Recognition of a Bacterial Rieske Subunit by a Designed Nanobody

The starting design was a 126-residue nanobody modelled against the Rieske iron-sulfur subunit of a bacterial cytochrome bc1 complex.

Target: MQQGVVALYQRCVHLGCRVPWCLSSQWFECPCHGSRYDHVGEQKRGPAPRGMDRFVVSVQGGSVFVDTKTVIIGPPIGTNTTGQDPEGPHCNGEASAG

Starting design: EVQLVESGGGVVQPGGSLRLSCAASGFTSNRNDMYWYRQAAGIERELIASISYDGGTSYVKSVKGRFTISRDNSENTMYLQMNSLRAEDTGLYYCAKSPFSGDITVSYLRRLYLYWGQGTLVTVSS

Modelled complex:
Amino acid sequence: MQQGVVALYQRCVHLGCRVPWCLSSQWFECPCHGSRYDHVGEQKRGPAPRGMDRFVVSVQGGSVFVDTKTVIIGPPIGTNTTGQDPEGPHCNGEASAG
Amino acid sequence: EVQLVESGGGVVQPGGSLRLSCAASGFTSNRNDMYWYRQAAGIERELIASISYDGGTSYVKSVKGRFTISRDNSENTMYLQMNSLRAEDTGLYYCAKSPFSGDITVSYLRRLYLYWGQGTLVTVSS
Repeated sequence: MQQGVVALYQRCVHLGCRVPWCLSSQWFECPCHGSRYDHVGEQKRGPAPRGMDRFVVSVQGGSVFVDTKTVIIGPPIGTNTTGQDPEGPHCNGEASAG
Repeated sequence: EVQLVESGGGVVQPGGSLRLSCAASGFTSNRNDMYWYRQAAGIERELIASISYDGGTSYVKSVKGRFTISRDNSENTMYLQMNSLRAEDTGLYYCAKSPFSGDITVSYLRRLYLYWGQGTLVTVSS
């Protein structure tokens, strides 16, 4: 993370579903099995075994650069650097099929 | 230069249909996740549909079964087919894209970092 910017691999750590951003909660919320992550990819709920993996970023001249050759494994369950609670209703309550 | 240009908005009666288009330039749309958002007066933009670079689609509950997101790779254009329109669908409709191709998203200050179009207005009234 650099200057409040984090570049995330947008696949759920559980089984690889795409993890859309939920505007109402301001979390990433996986529709497959209910994994939820805060805005920096830290695991908040569900079966995912860690936070979302991420990439190295740099910010130069107002532009964001992402180094996709270096994958940083997501933080362990319980990591909470933001203190972010859901900021509104979740976009999904539970995924019943995987 | 990256550009997203929405079109196809207009005035339609309840129960009617519209097809919105999002013409993309400056990038190949089938390598990015793309989104439709809408904004009614006095509320924040809401995500209503998405299409991933690998073709997967998702919808919010309020539009599922009525709206269909699609993409024509030969025309670098995303579409939103809107059927069975209701008064509560009235609003400004935006297309948006992820900043990088593939499965990369960027978060800044509790928001996704997206590129946005200018919007096209949909009015559902009799």

Residues are numbered sequentially along each chain, not by an antibody scheme. The binder's CDR3 loop lay alongside a target strand, with Asp103, Thr105 and Ser107 pairing backbone to backbone with target Gln10, Leu8 and Val6. Binder Asp33, Asp54 and Asp103 formed salt bridges with a basic patch made by target Arg11 and Arg18, while binder Leu112 rested on target Trp21 and Phe28. All structures and outcomes here were computed, and none was confirmed by experiment.

1. The first design changed aspartate 103 to arginine and threonine 105 to isoleucine. Asp103 had bridged target Arg11 and Arg18, and Thr105 had touched target Leu8, Gln10 and Phe28. Our calculations indicated that the swaps disfavored complex formation. No reliable pose emerged, but charge repulsion at the basic patch was a plausible contributor.

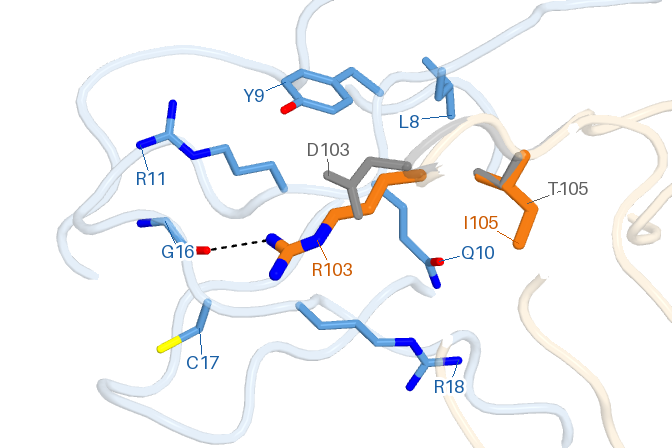
Aspartate 103 to arginine and threonine 105 to isoleucine near target Leu8, Arg11 and Arg18, with old side chains gray, new ones orange and target residues blue. Each close-up shows one of several predicted models, with close polar atoms joined by dashes; the text follows the consensus of the predictions, so the two can differ.

2. This design changed serine 52 to tyrosine, valine 106 to tryptophan and arginine 110 to alanine. Ser52 had touched target Arg18, Val106 target Ala7, and Arg110 target His39 and Glu87. Compared with the starting design, the swaps were predicted to reduce affinity sharply. The binder's placement was uncertain, though the two bulky rings may have crowded the interface.

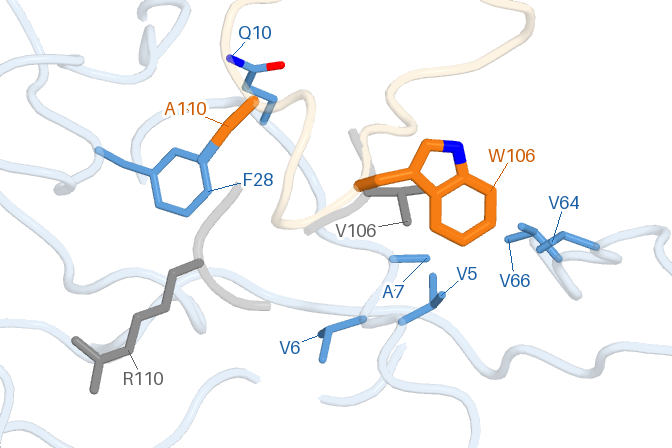
Valine 106 to tryptophan and arginine 110 to alanine, with target Val6, Ala7 and Phe28.

3. Swapping arginine 110 to histidine replaced a residue that lay on target His39 and formed a salt bridge with Glu87. The variant was predicted to bind worse. Without a dependable pose, a poor fit of the histidine ring could not be distinguished from the cost of losing the charge.

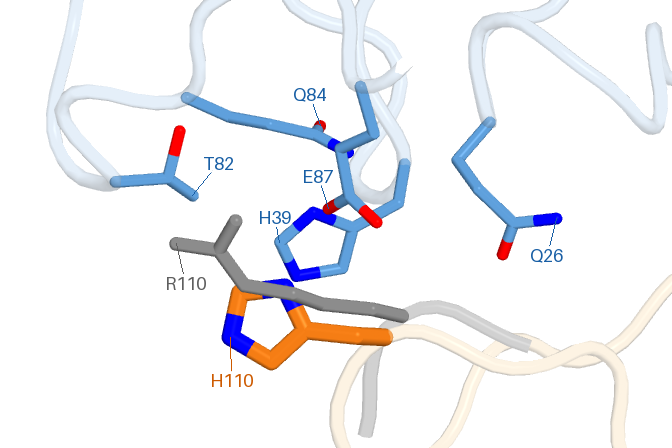
Arginine 110 to histidine, with target His39 and Glu87.

4. Tyrosine 53 to glutamine was paired with phenylalanine 100 to lysine. Tyr53 had grazed target Arg11 and Arg18, and Phe100 had covered target Val66. Once both were introduced, the modelled interaction weakened greatly. The geometry was unresolved, but a charged lysine probably suited the nonpolar valine poorly.

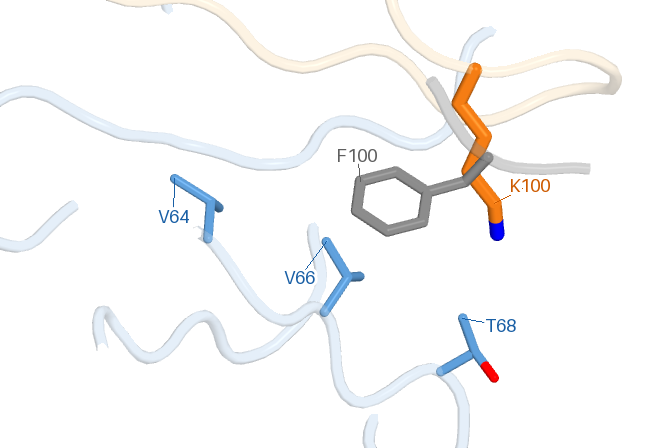
Phenylalanine 100 to lysine, with target Val64, Val66 and Thr68.

5. Aspartate 103 to glutamine altered the residue that lay against target Tyr9 and bridged Arg11 and Arg18. Relative to the starting design, the swap seemed to disfavor complex formation strongly in the calculations. Although no pose could be trusted, this lone change suggested that the basic patch preferred a short, negatively charged side chain.

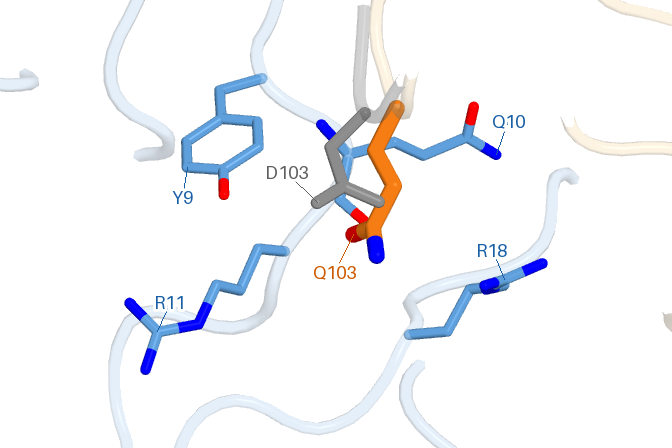
Aspartate 103 to glutamine, with target Tyr9, Arg11 and Arg18.

6. Phenylalanine 100 to methionine, at the contact with target Val66, accompanied arginine 110 to histidine, beside target His39 and Glu87. Our calculations indicated that the pair disfavored complex formation. New contacts could not be assigned, and because the histidine had been unfavorable alone, methionine's effect remained unknown.

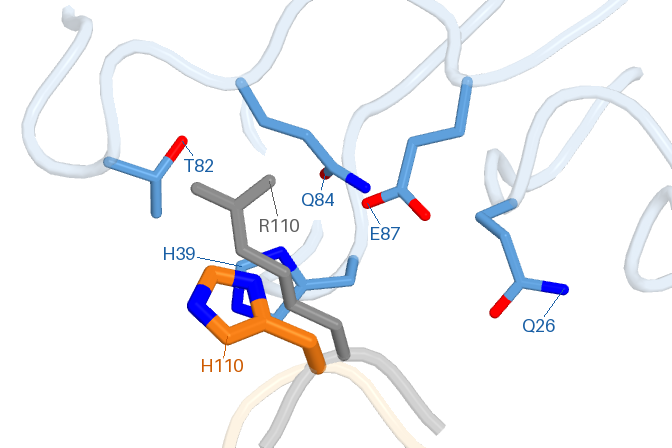
Arginine 110 to histidine, with target His39, Gln84 and Glu87.

7. This design combined threonine 105 to proline, arginine 110 to glycine and leucine 112 to aspartate. Thr105 had paired with target Leu8, Arg110 with target Glu87, and Leu112 had covered target Trp21 and Phe28. The swaps were predicted to reduce affinity far below that of the starting design, and gave no credible pose. Proline lacks the amide hydrogen used in strand pairing, and aspartate is costly to bury against aromatic rings, so either could have contributed.

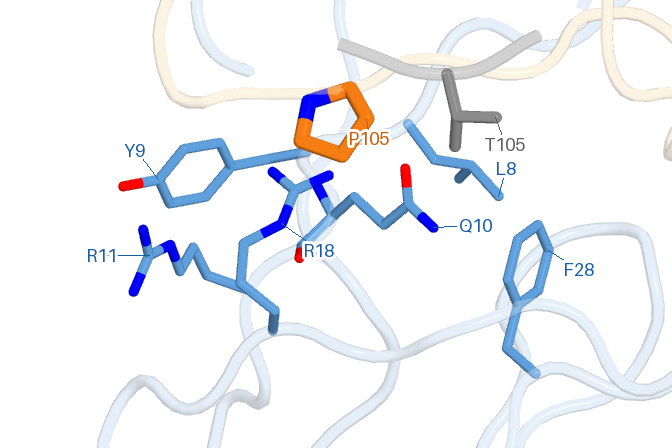
Threonine 105 to proline, laid onto the earlier pose, with target Leu8, Gln10 and Phe28.

8. Threonine 105 to valine exchanged a hydroxyl for a methyl group against target Leu8, Gln10 and Phe28. The variant was predicted to bind better and became the best design so far. Val105 kept the same neighbors and the backbone hydrogen bond, so a similarly shaped but less polar side chain probably suited this largely hydrophobic site.

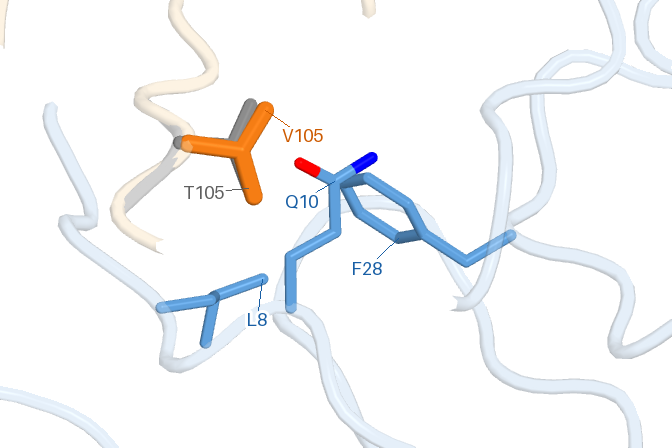
Threonine 105 to valine, with target Leu8, Gln10 and Phe28.

9. Aspartate 103 to glutamate came with arginine 110 to serine. Asp103 had bridged target Arg11 and Arg18, while Arg110 had met target His39, Gln84 and Glu87. With both swaps in place, the computed interaction weakened greatly and the pose became uncertain. Glutamate's extra length may have misplaced its charge, though the serine's share was not separable.

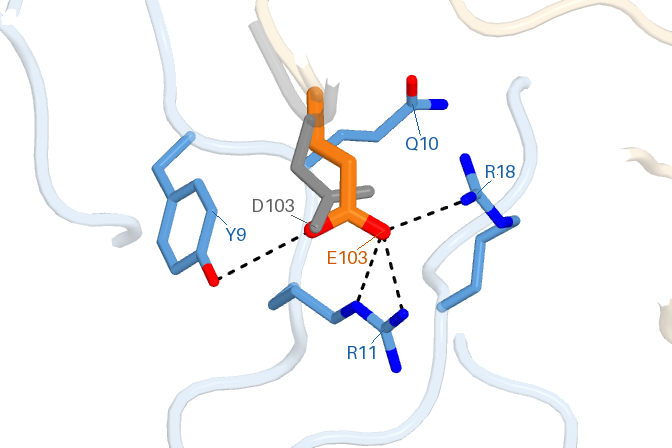
Aspartate 103 to glutamate, with target Arg11 and Arg18.

10. The swaps were serine 107 to methionine, leucine 109 to arginine and leucine 112 to isoleucine. Ser107 had hydrogen-bonded to the backbones of target Val6 and His39, Leu109 had brushed target Gly4, and Leu112 had covered target Trp21 and Phe28. Relative to the best design so far, the set seemed to favor complex formation in the model, and it was kept. Met107 retained the Val6 bond, gave up the His39 bond and reached both aromatic rings. Arg109 paired its backbone with Gly4, and Ile112 stayed on Trp21. Fuller hydrophobic packing and longer backbone pairing were both possible causes.

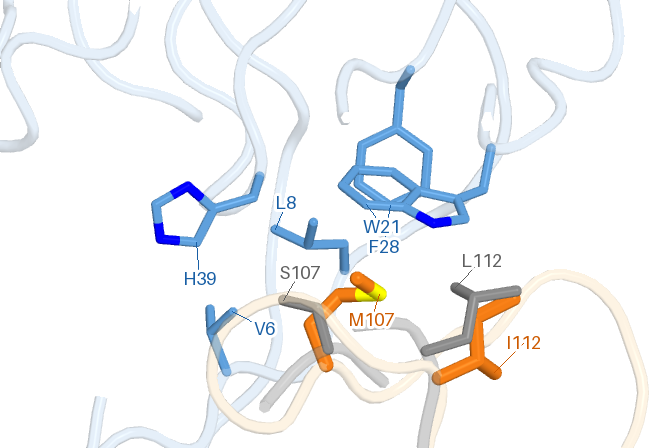
Serine 107 to methionine and leucine 112 to isoleucine, with target Val6, Trp21 and Phe28.

11. Serine 58 to aspartate and leucine 114 to valine changed two residues without persistent target contacts. Our calculations indicated that they favored complex formation, and both were carried forward. Asp58 lay against target Leu23 and hydrogen-bonded to its backbone, while binder Met107 gained contact with target His39. Val114 still had no regular partner, making Asp58 the likelier contributor.

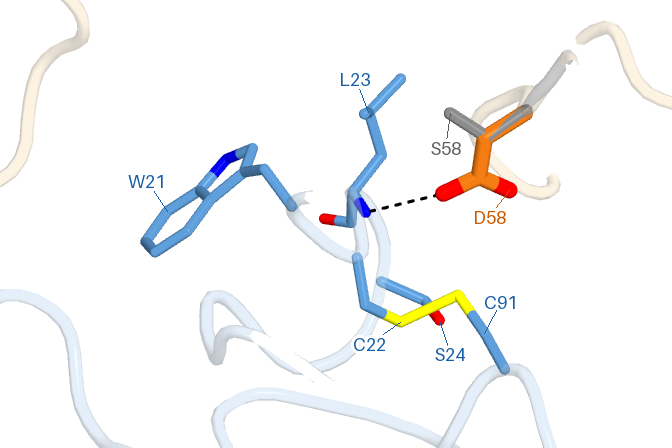
Serine 58 to aspartate, with the old binder laid onto the new pose near target Cys22, Leu23 and Ser24.

12. This design changed glycine 102 to arginine, arginine 110 to serine and isoleucine 112 to glutamine. Gly102 had skimmed target Arg18, Arg110 had met target His39 and Glu87, and Ile112 had rested on target Trp21. Compared with the best design so far, the swaps were predicted to reduce affinity. The Arg102 backbone bonded to Arg18, but Ser110 kept only His39, Gln112 scarcely reached Trp21, and binder Phe100 left target Val64. Together, the losses apparently outweighed the new bond.

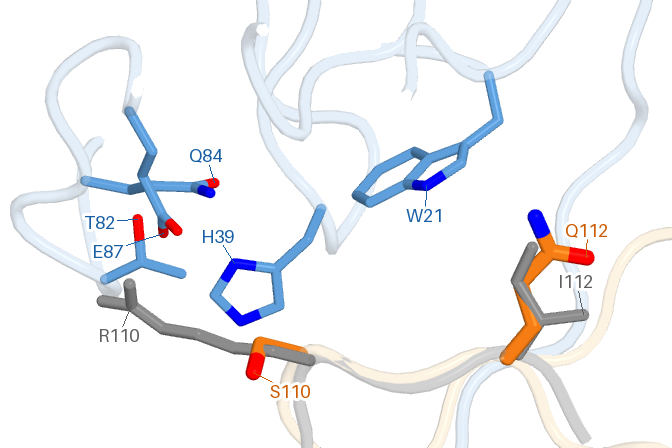
Arginine 110 to serine and isoleucine 112 to glutamine, with target Trp21, His39 and Glu87.

13. Aspartate 58 to alanine shortened the side chain bonded to the backbone of target Leu23. This variant was predicted to bind worse. Ala58 made no lasting contact and binder Met107 left target His39, although binder Asp54 gained a salt bridge to target Arg11. The result supported a direct role for Asp58.

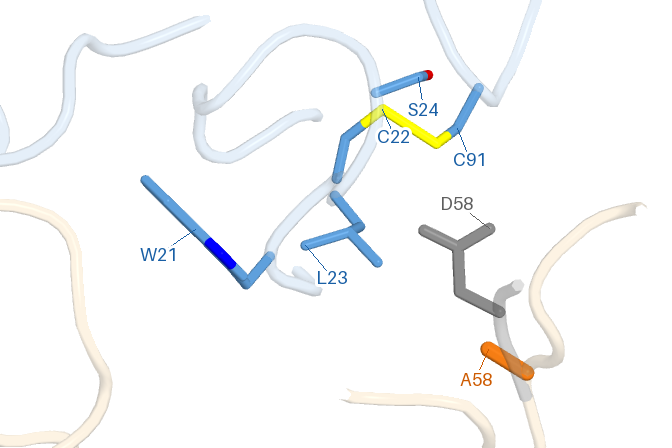
Aspartate 58 to alanine, with target Cys22, Leu23 and Ser24.

14. Aspartate 33 to serine and aspartate 58 to glycine replaced partners of target Arg18 and Leu23, respectively. Once they were introduced, the predicted interaction weakened. Ser33 only grazed Arg18, and Gly58 only grazed target Ser96. Contacts appeared at target Ala97, while binder Asp103 lost its bridge to Arg18, suggesting that the binder had shifted without these two anchors.

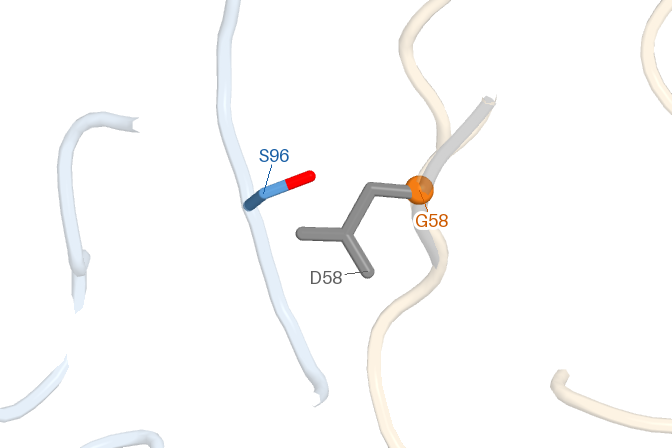
Aspartate 58 to glycine, with the old binder laid onto the new pose near target Ser96.

15. The swaps were proline 99 to leucine, serine 101 to alanine and arginine 110 to glycine. Only Arg110 had consistently engaged the target, at His39 and Glu87. Relative to the best design so far, the set seemed to favor the modelled complex, and it was retained. Leu99 reached target Val64, Ala101 stayed free, Gly110 made only glancing contacts, and binder Val106 left target Ala7. New packing or altered loop flexibility may have helped, and the Glu87 salt bridge was dispensable in this combination.

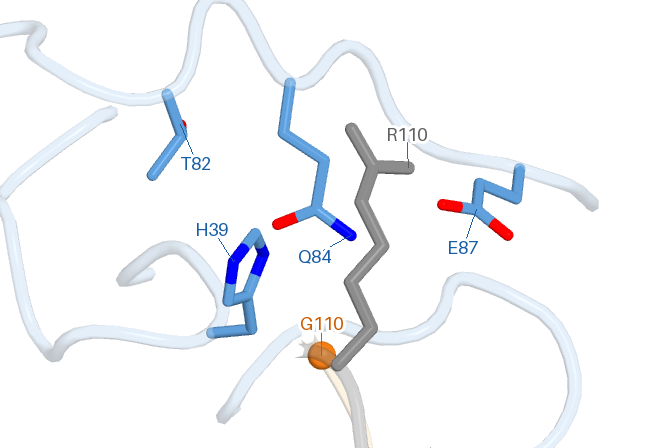
Arginine 110 to glycine, with target His39 and Glu87.

16. Aspartate 58 to valine replaced the residue that both touched target Leu23 and bonded to its backbone. Our calculations indicated that the swap disfavored complex formation. Val58 preserved the packing alone, implying that the hydrogen bond mattered.

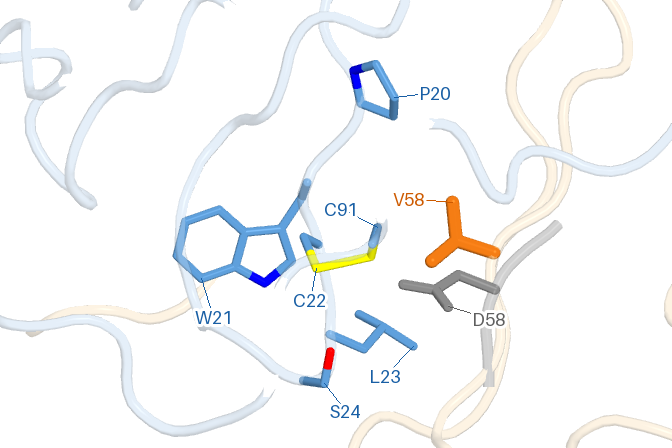
Aspartate 58 to valine, with target Cys22, Leu23 and Ser24.

17. This design combined tyrosine 53 to arginine, aspartate 103 to asparagine and glycine 110 to glutamate. Tyr53 and Asp103 had both engaged target Arg11 and Arg18, and Gly110 had brushed target Trp21, Gln26 and His39. Against the best design so far, the swaps were predicted to reduce affinity. Asn103 hydrogen-bonded to Arg18 but formed no salt bridges, Arg53 lay near Arg18, and Glu110 approached target Glu87. Poorer charge matching probably outweighed the packing gained by binder Val106 and Met107.

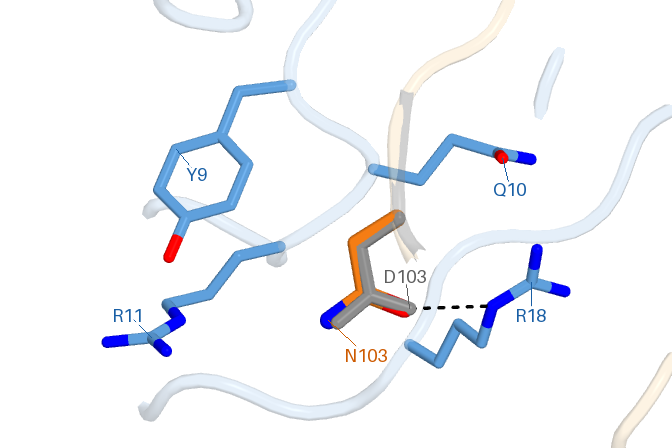
Aspartate 103 to asparagine, with target Gln10, Arg11 and Arg18.

18. Tyrosine 53 to phenylalanine altered a residue that hydrogen-bonded to target Arg11 and lay on Arg18. The variant was predicted to bind about as well and was not adopted. Phe53 kept the Arg18 contact without the hydrogen bond, suggesting that the hydroxyl added little.

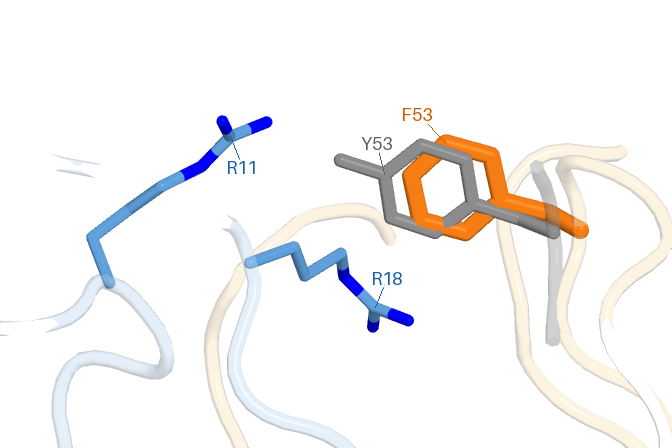
Tyrosine 53 to phenylalanine, with target Arg11 and Arg18.

19. Phenylalanine 100 to valine changed the residue resting on target Val66. Once it was introduced, the computed interaction persisted essentially unaltered, and the swap was not kept. Val100 still touched Val66, while binder Val106 regained target Ala7 and binder Tyr53 lost its bond to target Arg11. A smaller hydrophobic group apparently sufficed.

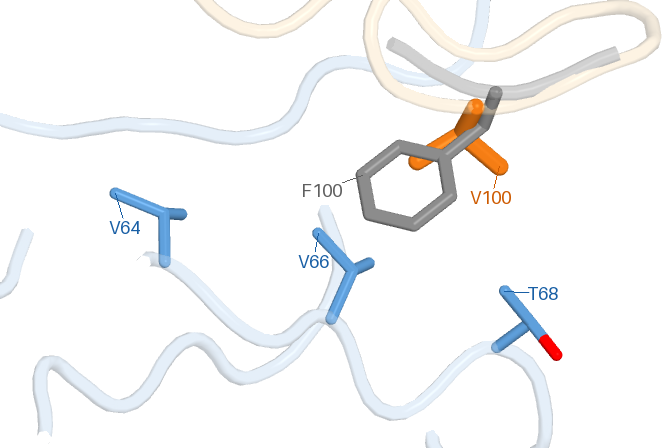
Phenylalanine 100 to valine, with target Val64, Val66 and Thr68.

The best design overall was design 15, predicted to bind far better than the start and modelled with a confident interface. It had accumulated Asp58, Leu99, Ala101, Val105, Met107, Arg109, Gly110, Ile112 and Val114.

Final design: EVQLVESGGGVVQPGGSLRLSCAASGFTSNRNDMYWYRQAAGIERELIASISYDGGTDYVKSVKGRFTISRDNSENTMYLQMNSLRAEDTGLYYCAKSLFAGDIVVMYRGRIYVYWGQGTLVTVSS

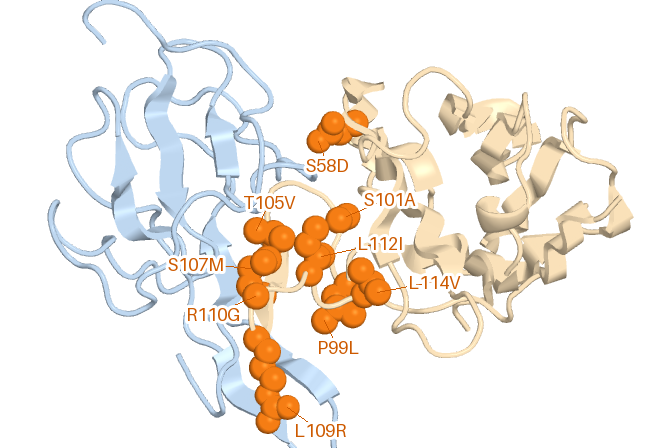
The final complex, with the target pale blue, the binder pale orange and side chains that differ from the start as orange spheres.

The predictions favored a CDR3 that paired its backbone with target Val6, Leu8 and Gln10 and presented hydrophobic side chains alongside. Valine suited binder position 105, against target Leu8 and Phe28. Binder Met107 and Ile112 at the target's Trp21 and Phe28 patch, and binder Leu99 at target Val64, were favored only as parts of combined swaps. Binder position 100 accepted phenylalanine or valine, and position 53 tyrosine or phenylalanine.

The preferred polar anchors were short acids: binder Asp103 facing target Arg11 and Arg18, probably supported by binder Asp33, and binder Asp58 at the backbone of target Leu23. The calculations argued against replacing Asp58 or Asp103, and against histidine at binder position 110. Less directly, combined swaps discouraged proline within the paired segment, bulky rings at binder positions 52 and 106, polar groups at 100 and 112, and like charges facing each other across the interface.